# Mutational analysis of a minibinder against a PUA-like domain protein

The target is the rRNA small subunit methyltransferase F RNA-binding PUA-like domain-containing protein.

Target sequence: MRAFILKYLRDRFSIQKKIFSNYSFIIKGEKIWIVYKDVLEKNLDGLNIESVGLLFGRYFKRQERFKPTTNALQIFGRYATKNIVELNEKEKDMYIKGYDLEKKLNLEEGYVIIKFKNDILGCGLYRNGKIKNQIPKARKIF

Starting binder sequence: MELSEILREFRRFIDLEAELAKRAGRRISPKEAKEIVKSYAGFYLGLVKTAEEARELLSEAREIAKFFYSIFYGVDLLQ

Structure prediction before any mutation:
């Protein structure tokens, strides 16, 4: 799983595998968690151990497809140099409200990193001149 | 990574989430606010060097969650 994730990130986003040299990936069903290798001992009083690490993405075994989470891209997307979509102000406003974007790009179909100025807003799905919004359902209210 | 940098990054991502919601005219539910704070705190807990740093990060996370609620609802923790 690690080699697959690192290959995908390199091939799709040009994120170098060395960025992850101090991290481990933990697979729990379809969910893939990232955690720093030297995780503290669990003598942290009052802590819920399930709170350590970040949900990095999901692996859909049938499609052999990895989907990074918005939080993963917000933290690690700064190291990407490929398949980044920079939005203007109007597009950004539509995107954060949950709308899909009509935008023809010279990119391969697949997941893209959505960026506005210095901020990564999340993940999009580019297909046929259109970016499908991938903002988590819980963040689309209002 | 030093604790001060960890706390700065943590606060920056939370501030970004709040700003994006405000610009979209969205309110973030108390449940959603809690999940957002927990997600970032969970990541940075793996980066702290000591139990004392972990406690400090979690204390900051709790204060940020209370502040997040108060921004969007005006009544943060009456439940």
């Amino acid at each position: 799983m690690r080699a697959f994730i690192l290959k995908y990130l390199r091939d799709r986003f040009s994120i170098q595998k060395k960025i992850f040299s101090n991290y481990s990936f933990i697979i729990k069903g379809e969910k893939i968690w990232i955690v720093y290798k030297d995780v503290l001992e669990k003598n942290l009083d009052g802590l819920n151990i399930e709170s350590v690490g970040l949900l990095f993405g999901r692996y859909f075994k049938r499609q052999e497809r990895f989907k990074p989470t918005t939080n993963a891209l917000q933290i690690f997307g700064r190291y990407a140099t490929k398949n980044i979509v920079e939005l203007n102000e109007k597009e950004k406003d539509m995107y954060i409200k949950g709308y899909d974007l009509e935008k023809k790009l010279n990119l391969e179909e697949g997941y893209v990193i959505i960026k506005f100025k210095n901020d990564i807003l999340g993940c999009g799905l580019y297909r046929n001149g259109k970016i499908k919004n991938q903002i988590p359902k819980a963040r689309k209210i209002f | 990574m030093e604790l001060s940098e960890i706390l700065r990054e943590f606060r920056r991502f939370i501030d970004l989430e709040a700003e994006l919601a405000k610009r979209a005219g969205r309110r973030i539910s108390p449940k959603e606010a809690k999940e957002i704070v927990k997600s970032y705190a969970g990541f940075y807990l793996g980066l702290v060097k000591t139990a004392e740093e972990a406690r400090e990060l979690l204390s900051e996370a709790r204060e940020i969650a209370k502040f997040f609620y108060s921004i969007f609802y005006g009544v943060d923790l009456l439940q």

All structures and binding outcomes here come from computational prediction, not measurement.

## 1. E9A/L58F

E9A/L58F is predicted to destabilize the complex relative to the starting design, which is retained. Before mutation, binder E9 in helix 1 forms a salt bridge with target R78, and binder L58 in helix 3 rests against target L47. Alanine removes the charge and phenylalanine adds bulk, so either could be costly. The variant cannot be placed reliably on the target, leaving its contacts unknown.

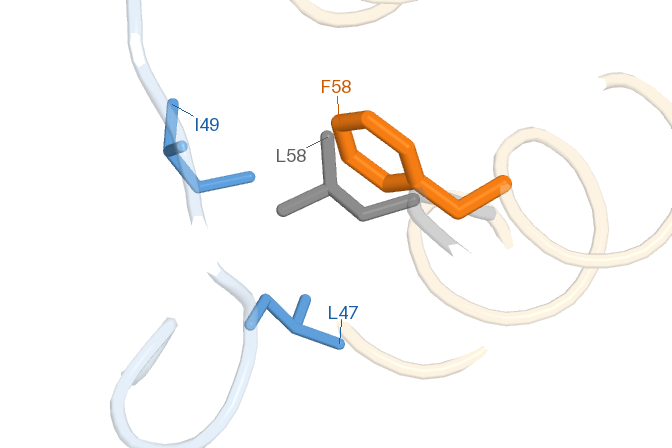
L58F near target L47 and I49, with the old side chain in gray, the new one in orange and target residues in blue. Only one of the repeated predictions is pictured each time, with dashes for its possible hydrogen bonds; only those that persist from model to model count as bonds in the text.

## 2. R23E/L47Q

R23E/L47Q is predicted to bind more tightly and becomes the best design so far. In helix 1, binder R23 holds a positive charge near target K92. Glutamate turns this into a salt bridge, although it lies near the acidic target D93. In helix 2, binder Q47 keeps leucine's contact with target Y36 but loses target Y23, and the hydrogen bond from binder S39 to target N71 disappears. Charge reversal plausibly explains the gain, but it is not tested alone.

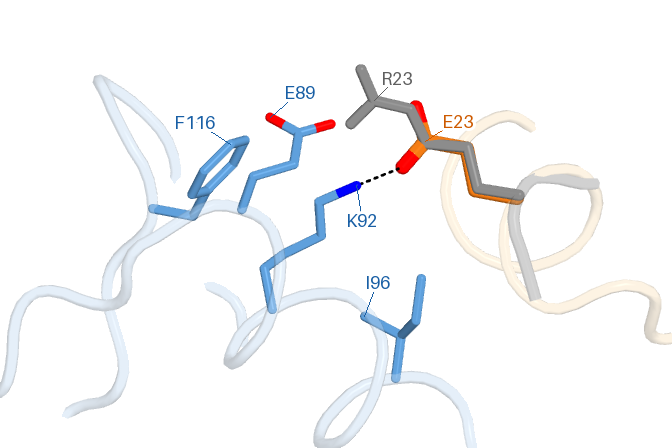
R23E with target E89, K92, I96 and F116.

## 3. E17N/A51R

E17N/A51R is computed to be favorable, and both mutations are carried forward. Binder A51 in helix 3 only grazes the target, whereas arginine hydrogen-bonds to the backbone of target N43 and D45 and lies against target L47. In helix 1, binder N17 preserves a hydrogen bond to target Q74 but gives up the salt bridge to target R139. Binder K34 also gains a salt bridge with target E50. Arginine's reach to the loop backbone may help outweigh the lost charge pair.

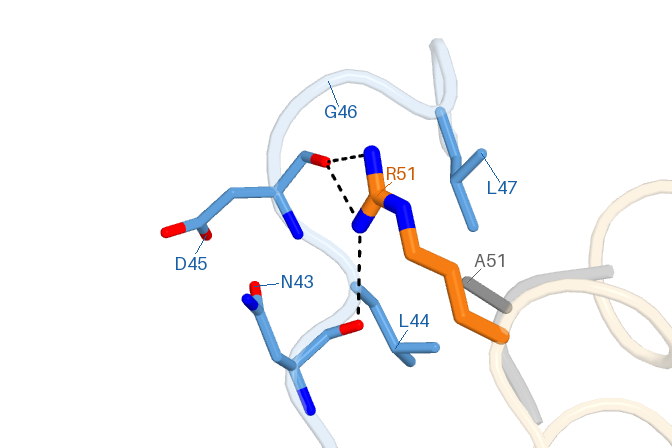
A51R beside target residues N43 to L47.

## 4. Y40K/G46F

Y40K/G46F is predicted to destabilize the complex strongly and is discarded. Binder Y40 in helix 2 hydrogen-bonds to target N71 and Q74 and packs against target N71 and I75, while lysine makes only marginal contact. Further along the helix, binder F46 gains packing with target V39, K42 and L44 in place of glycine's backbone hydrogen bond to target K42. Losing tyrosine's combination of ring and hydroxyl is a likely cost, though the phenylalanine may contribute.

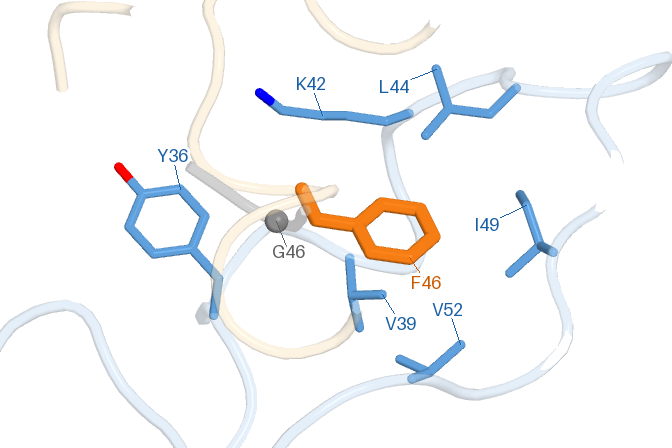
G46F among target Y36, V39, K42, L44, I49 and V52.

## 5. G25Q/F43K

Much weaker binding is predicted for G25Q/F43K, which is not kept. Binder G25 lies in a loop with no persistent target contact, but binder F43 in helix 2 occupies a hydrophobic patch formed by target Y23, I34, L54, I75 and F76. Burying a charged lysine there would be costly and is the likelier cause. This remains an inference, since the variant's binding geometry is uncertain.

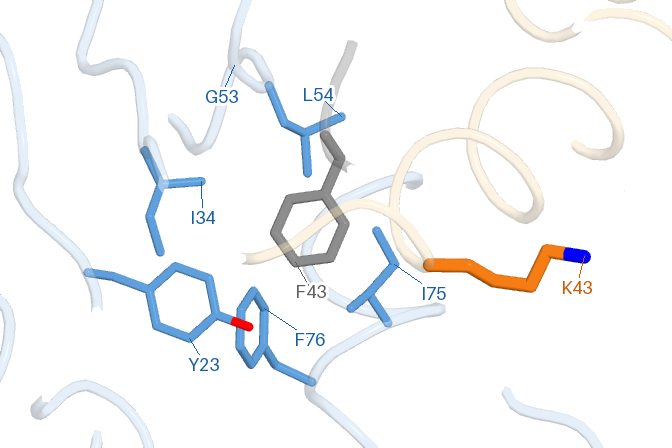
F43K, overlaid on the earlier design's pose, with target Y23, I34, L54, I75 and F76.

## 6. L16R/R51I

L16R/R51I is computed to be highly unfavorable and is set aside. In helix 1, binder R16 adds a salt bridge to target D119 but loses leucine's packing with target Q74, and binder N17 no longer hydrogen-bonds to that glutamine. Binder I51 still meets target L47, yet its side chain cannot donate hydrogen bonds to the backbone of target N43 and D45. The added charge pair apparently does not compensate for these losses.

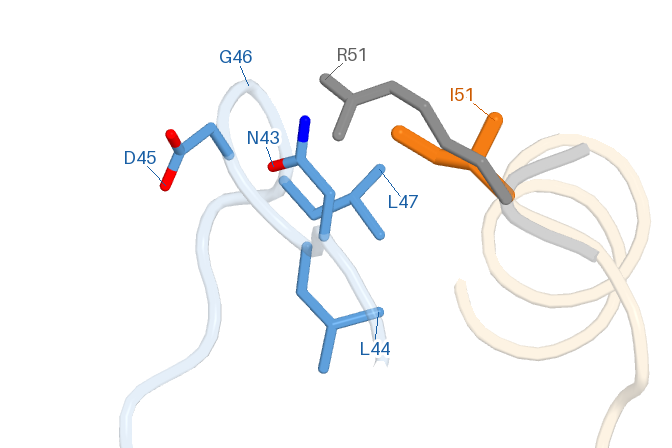
R51I alongside target N43, D45 and L47.

## 7. R26K/S39I

R26K/S39I is predicted to stabilize the complex and becomes the best design so far. Binder loop residue R26 only brushes target I96 and K97, whereas lysine lies along target K140 and hydrogen-bonds to its backbone. In helix 2, the loosely engaged binder S39 becomes an isoleucine that packs against target N71. Binder F43 also gains a backbone hydrogen bond with target G53. Both sites appear to fit more closely, and their contributions cannot be separated.

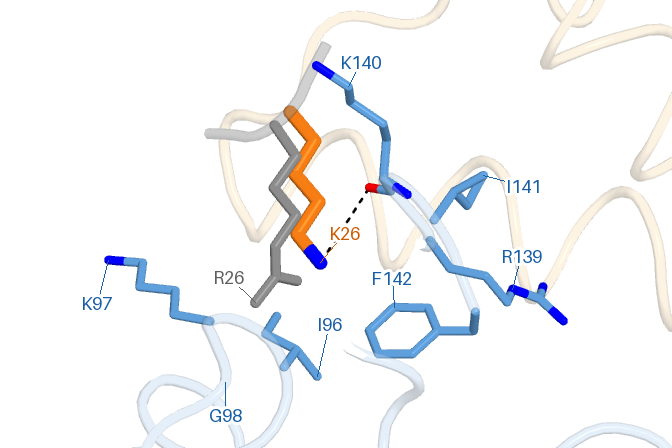
R26K with target I96, K97 and R139 to F142.

## 8. F13L/K38Q

F13L/K38Q leaves predicted binding essentially unchanged and is not adopted. In helix 1, binder L13 contacts target Q74 and I75 as phenylalanine does, suggesting that an aliphatic side chain can serve here. In helix 2, binder Q38 loses lysine's packing and salt bridge with target E50. That pair may contribute little, unless the two mutations offset each other.

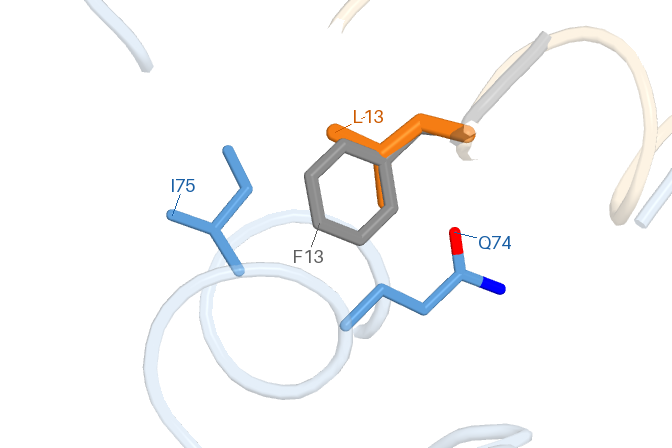
F13L next to target Q74 and I75.

## 9. A24G/E32Q

A24G/E32Q is computed to be roughly neutral, so the best design so far stands. Glycine removes the contact of binder A24 in helix 1 with target I96, and glutamine gives up that of binder E32 in helix 2 with target K140. Elsewhere, binder E23 loses its salt bridge to target K92, while binder R12 gains one to target D119 and a hydrogen bond to the backbone of target N118. These changes may balance out.

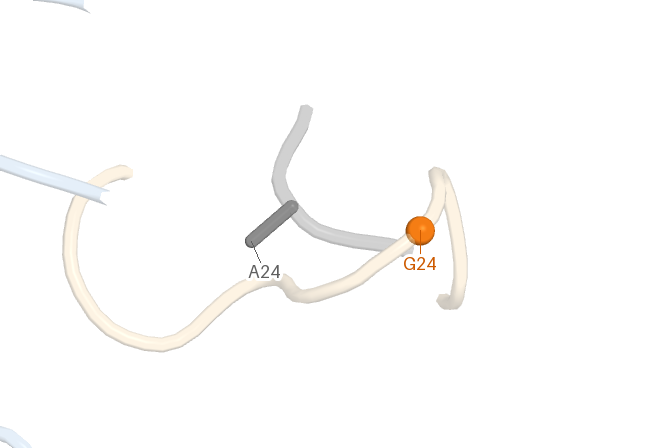
A24G, with the old binder overlaid on the new pose and no target residue close enough to draw.

## 10. L16F/K49F

L16F/K49F is predicted to bind far more weakly and is dropped. Binder F16 extends leucine's contact with target D119 to target Q74, I120 and L121. Binder loop residue 49, previously unengaged, now skims target K42. Meanwhile, binder Y40 loses packing with target N71, and binder F43 with target I34. The added bulk may shift helix 2, so more local contact need not improve the overall fit.

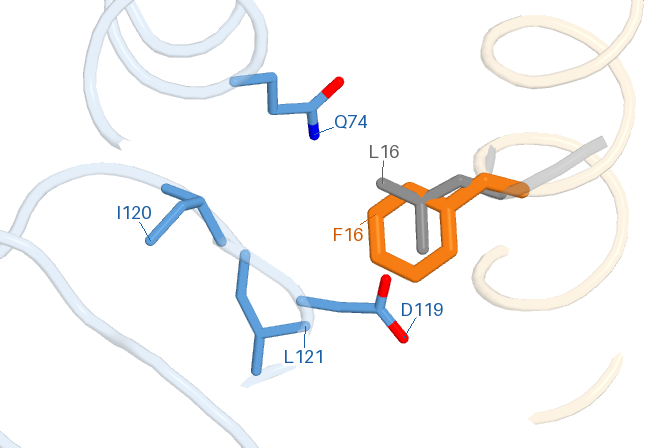
L16F with target Q74, D119, I120 and L121.

## 11. V48M/K49M

Marked destabilization is predicted for V48M/K49M, and neither mutation is kept. Beforehand, neither binder loop residue contacts the target consistently. Binder M48 gains a backbone hydrogen bond to target K42, while binder M49 stays unengaged. Binder G42 and F43, however, lose their backbone hydrogen bonds to target G53, and binder K26 loses packing with target K140. Altering this loop may disturb how the preceding helix sits.

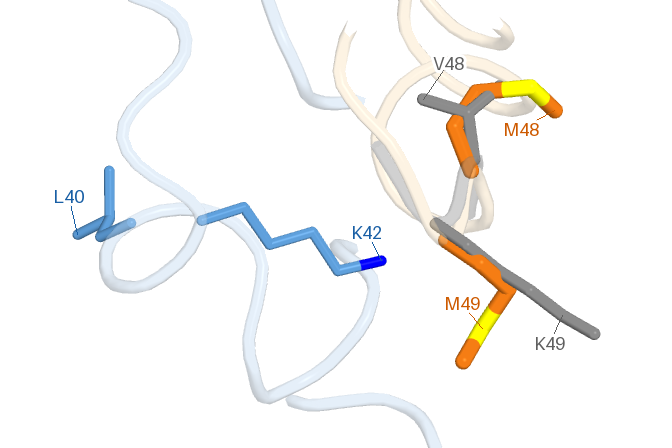
V48M/K49M near target L40 and K42.

## 12. E23S/L58A

E23S/L58A is computed to be unfavorable and is not carried forward. Binder S23, short and neutral, cannot maintain the salt bridge to target K92. Binder A58 no longer reaches target L47 and I49, and binder K38 also separates from target E50. Each mutation removes a complementary contact, one charged and one hydrophobic, so both may contribute.

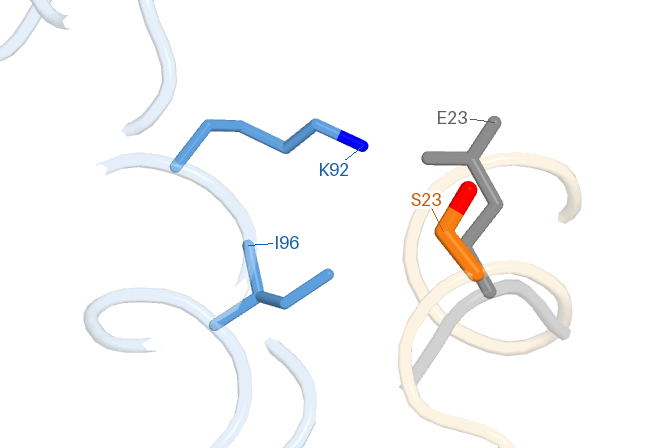
E23S beside target K92 and I96.

## 13. E23Q/F43W

E23Q/F43W is predicted to bind more weakly, leaving the best design so far in place. Binder Q23 replaces the salt bridge to target K92 with a hydrogen bond. Binder W43 retains all of phenylalanine's contacts and adds packing against target G53. The lost charge offers the simpler explanation, although a cost from the larger ring cannot be excluded.

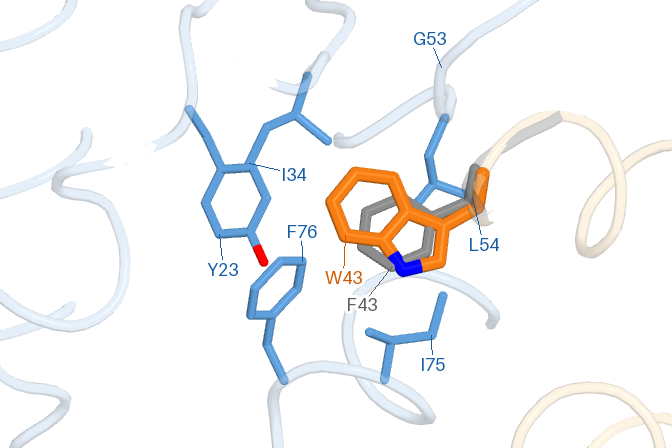
F43W among target Y23, I34, G53, L54, I75 and F76.

## 14. E9D/A18E

E9D/A18E, both in helix 1, is predicted to destabilize the complex greatly and is rejected. Binder D9 keeps the salt bridge with target R78, and binder E18 loses only alanine's glancing contact with target I141. These local changes do not explain so large an effect. A wider shift is possible, since binder N17 loses its hydrogen bond to target Q74, and binder K26 and Y40 lose packing with target K140 and N71, respectively.

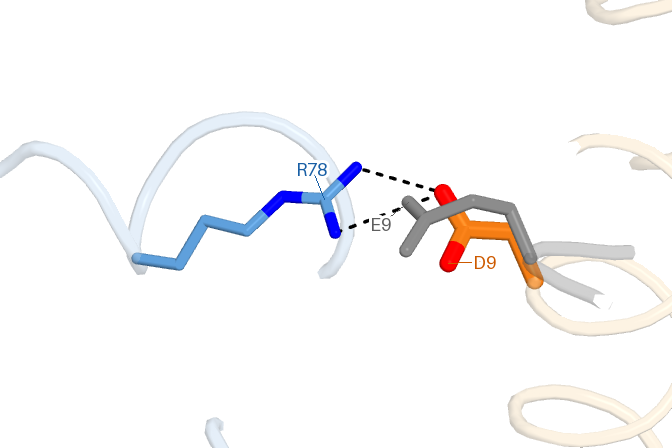
E9D with target R78.

## 15. F13A/R51M

F13A/R51M is computed to be strongly unfavorable and is discarded. Unlike leucine in variant 8, binder A13 fails to reach target Q74 and I75. Binder M51, like isoleucine in variant 6, loses the hydrogen bonds to the backbone of target N43 and D45. Helix 2 also loses contacts with target N71 and G53. The pattern suggests a need for bulk at binder position 13 and a hydrogen-bond donor at 51.

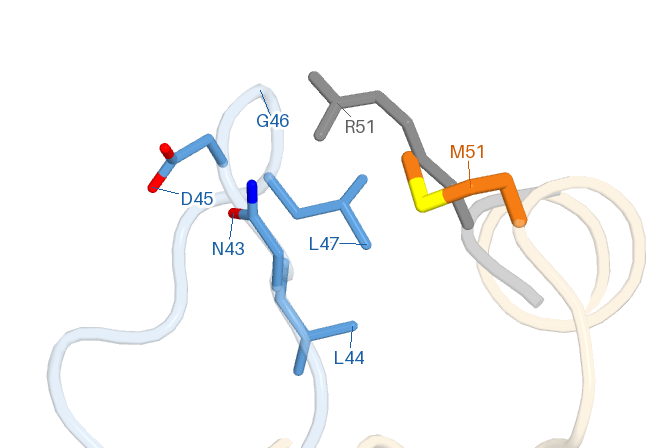
R51M near target N43, D45 and L47.

## 16. E23I/E32K

Far weaker binding is predicted for E23I/E32K, which is not retained. Binder I23 trades the salt bridge with target K92 for packing against target I96. Binder K32 keeps little of glutamate's contact with target K140, and binder K26 loses its packing there too. Both mutations make the binder more positive near target lysines, which probably worsens charge complementarity.

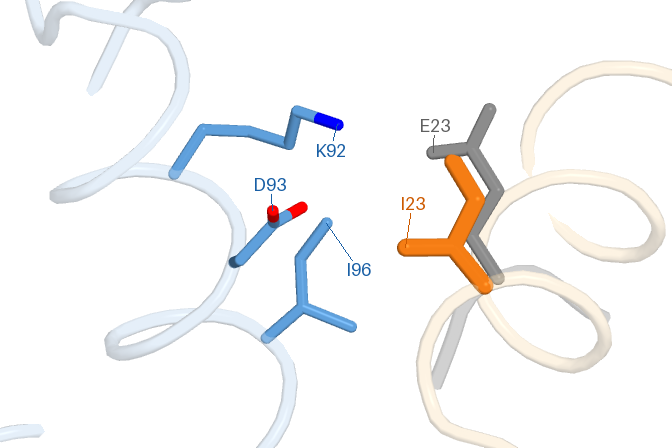
E23I with target K92, D93 and I96.

## 17. A24L/L58W

A24L/L58W is predicted to destabilize the complex severely and is set aside. In the best design so far, binder A24 meets target I96, and binder L58 meets target L47 and I49. No dependable arrangement of the complex emerges with the larger side chains. Crowding is plausible at either site, and variant 1, also aromatic at binder position 58, is similarly hard to place.

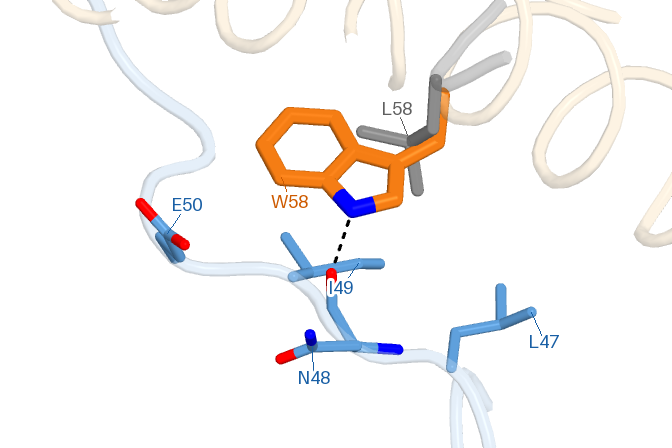
L58W beside target residues L47 to E50.

## 18. E32D/A54R

E32D/A54R is computed to be very unfavorable and is not adopted. The shorter binder D32 keeps its charge but only grazes target R139 and K140. In helix 3, binder R54 reaches target K42, whereas alanine lightly touches target L44 and L47. Binder K38 loses its salt bridge to target E50, and binder F43 its backbone hydrogen bond to target G53. A less well seated helix 2 may underlie the result.

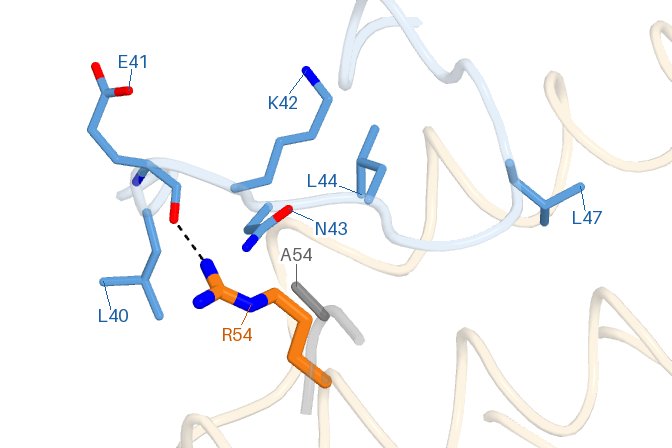
A54R with target L40 to L44 and L47.

## Final design and interface preferences

The best design overall is variant 7, which carries E17N/R23E/R26K/S39I/L47Q/A51R. It is predicted to bind far more tightly than the starting design, and its interface is modelled with confidence.

Final binder sequence: MELSEILREFRRFIDLNAELAKEAGKRISPKEAKEIVKIYAGFYLGQVKTREEARELLSEAREIAKFFYSIFYGVDLLQ

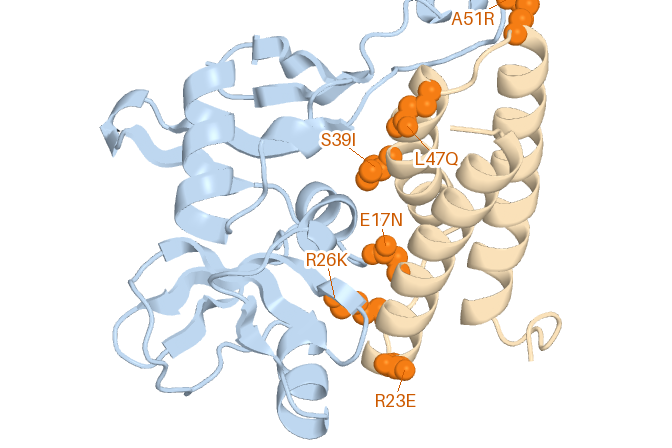
The whole final complex, with the target in pale blue, the binder in pale orange and side chains that differ from the start as orange spheres.

The predictions favor an interface centered on binder helix 2. Binder F43 supplies a hydrophobic ring for target Y23, I34, L54, I75 and F76, while binder Y40 combines packing with hydrogen bonds to target N71 and Q74. Binder I39 adds packing, and the backbone of binder G42 and F43 pairs with target G53.

Around this center, they favor phenylalanine or leucine at binder position 13, and leucine at 16 and 58. Long hydrogen-bond donors, binder R51 and K26, suit the backbone of the target's loops. Glutamates at binder positions 9 and 23 complement target R78 and K92, although variant 9 loses the latter pairing at no net predicted cost.

The predictions disfavor lysine at binder positions 32, 40 and 43, larger side chains at 16, 24 and 58, alanine at 13 and 58, nonpolar residues at 51, and bulky hydrophobic replacements in the loop at 48 and 49. Because every variant pairs two mutations, these preferences are inferences. Overall, the computed outcomes favor adding contacts only where helix 2 stays well seated.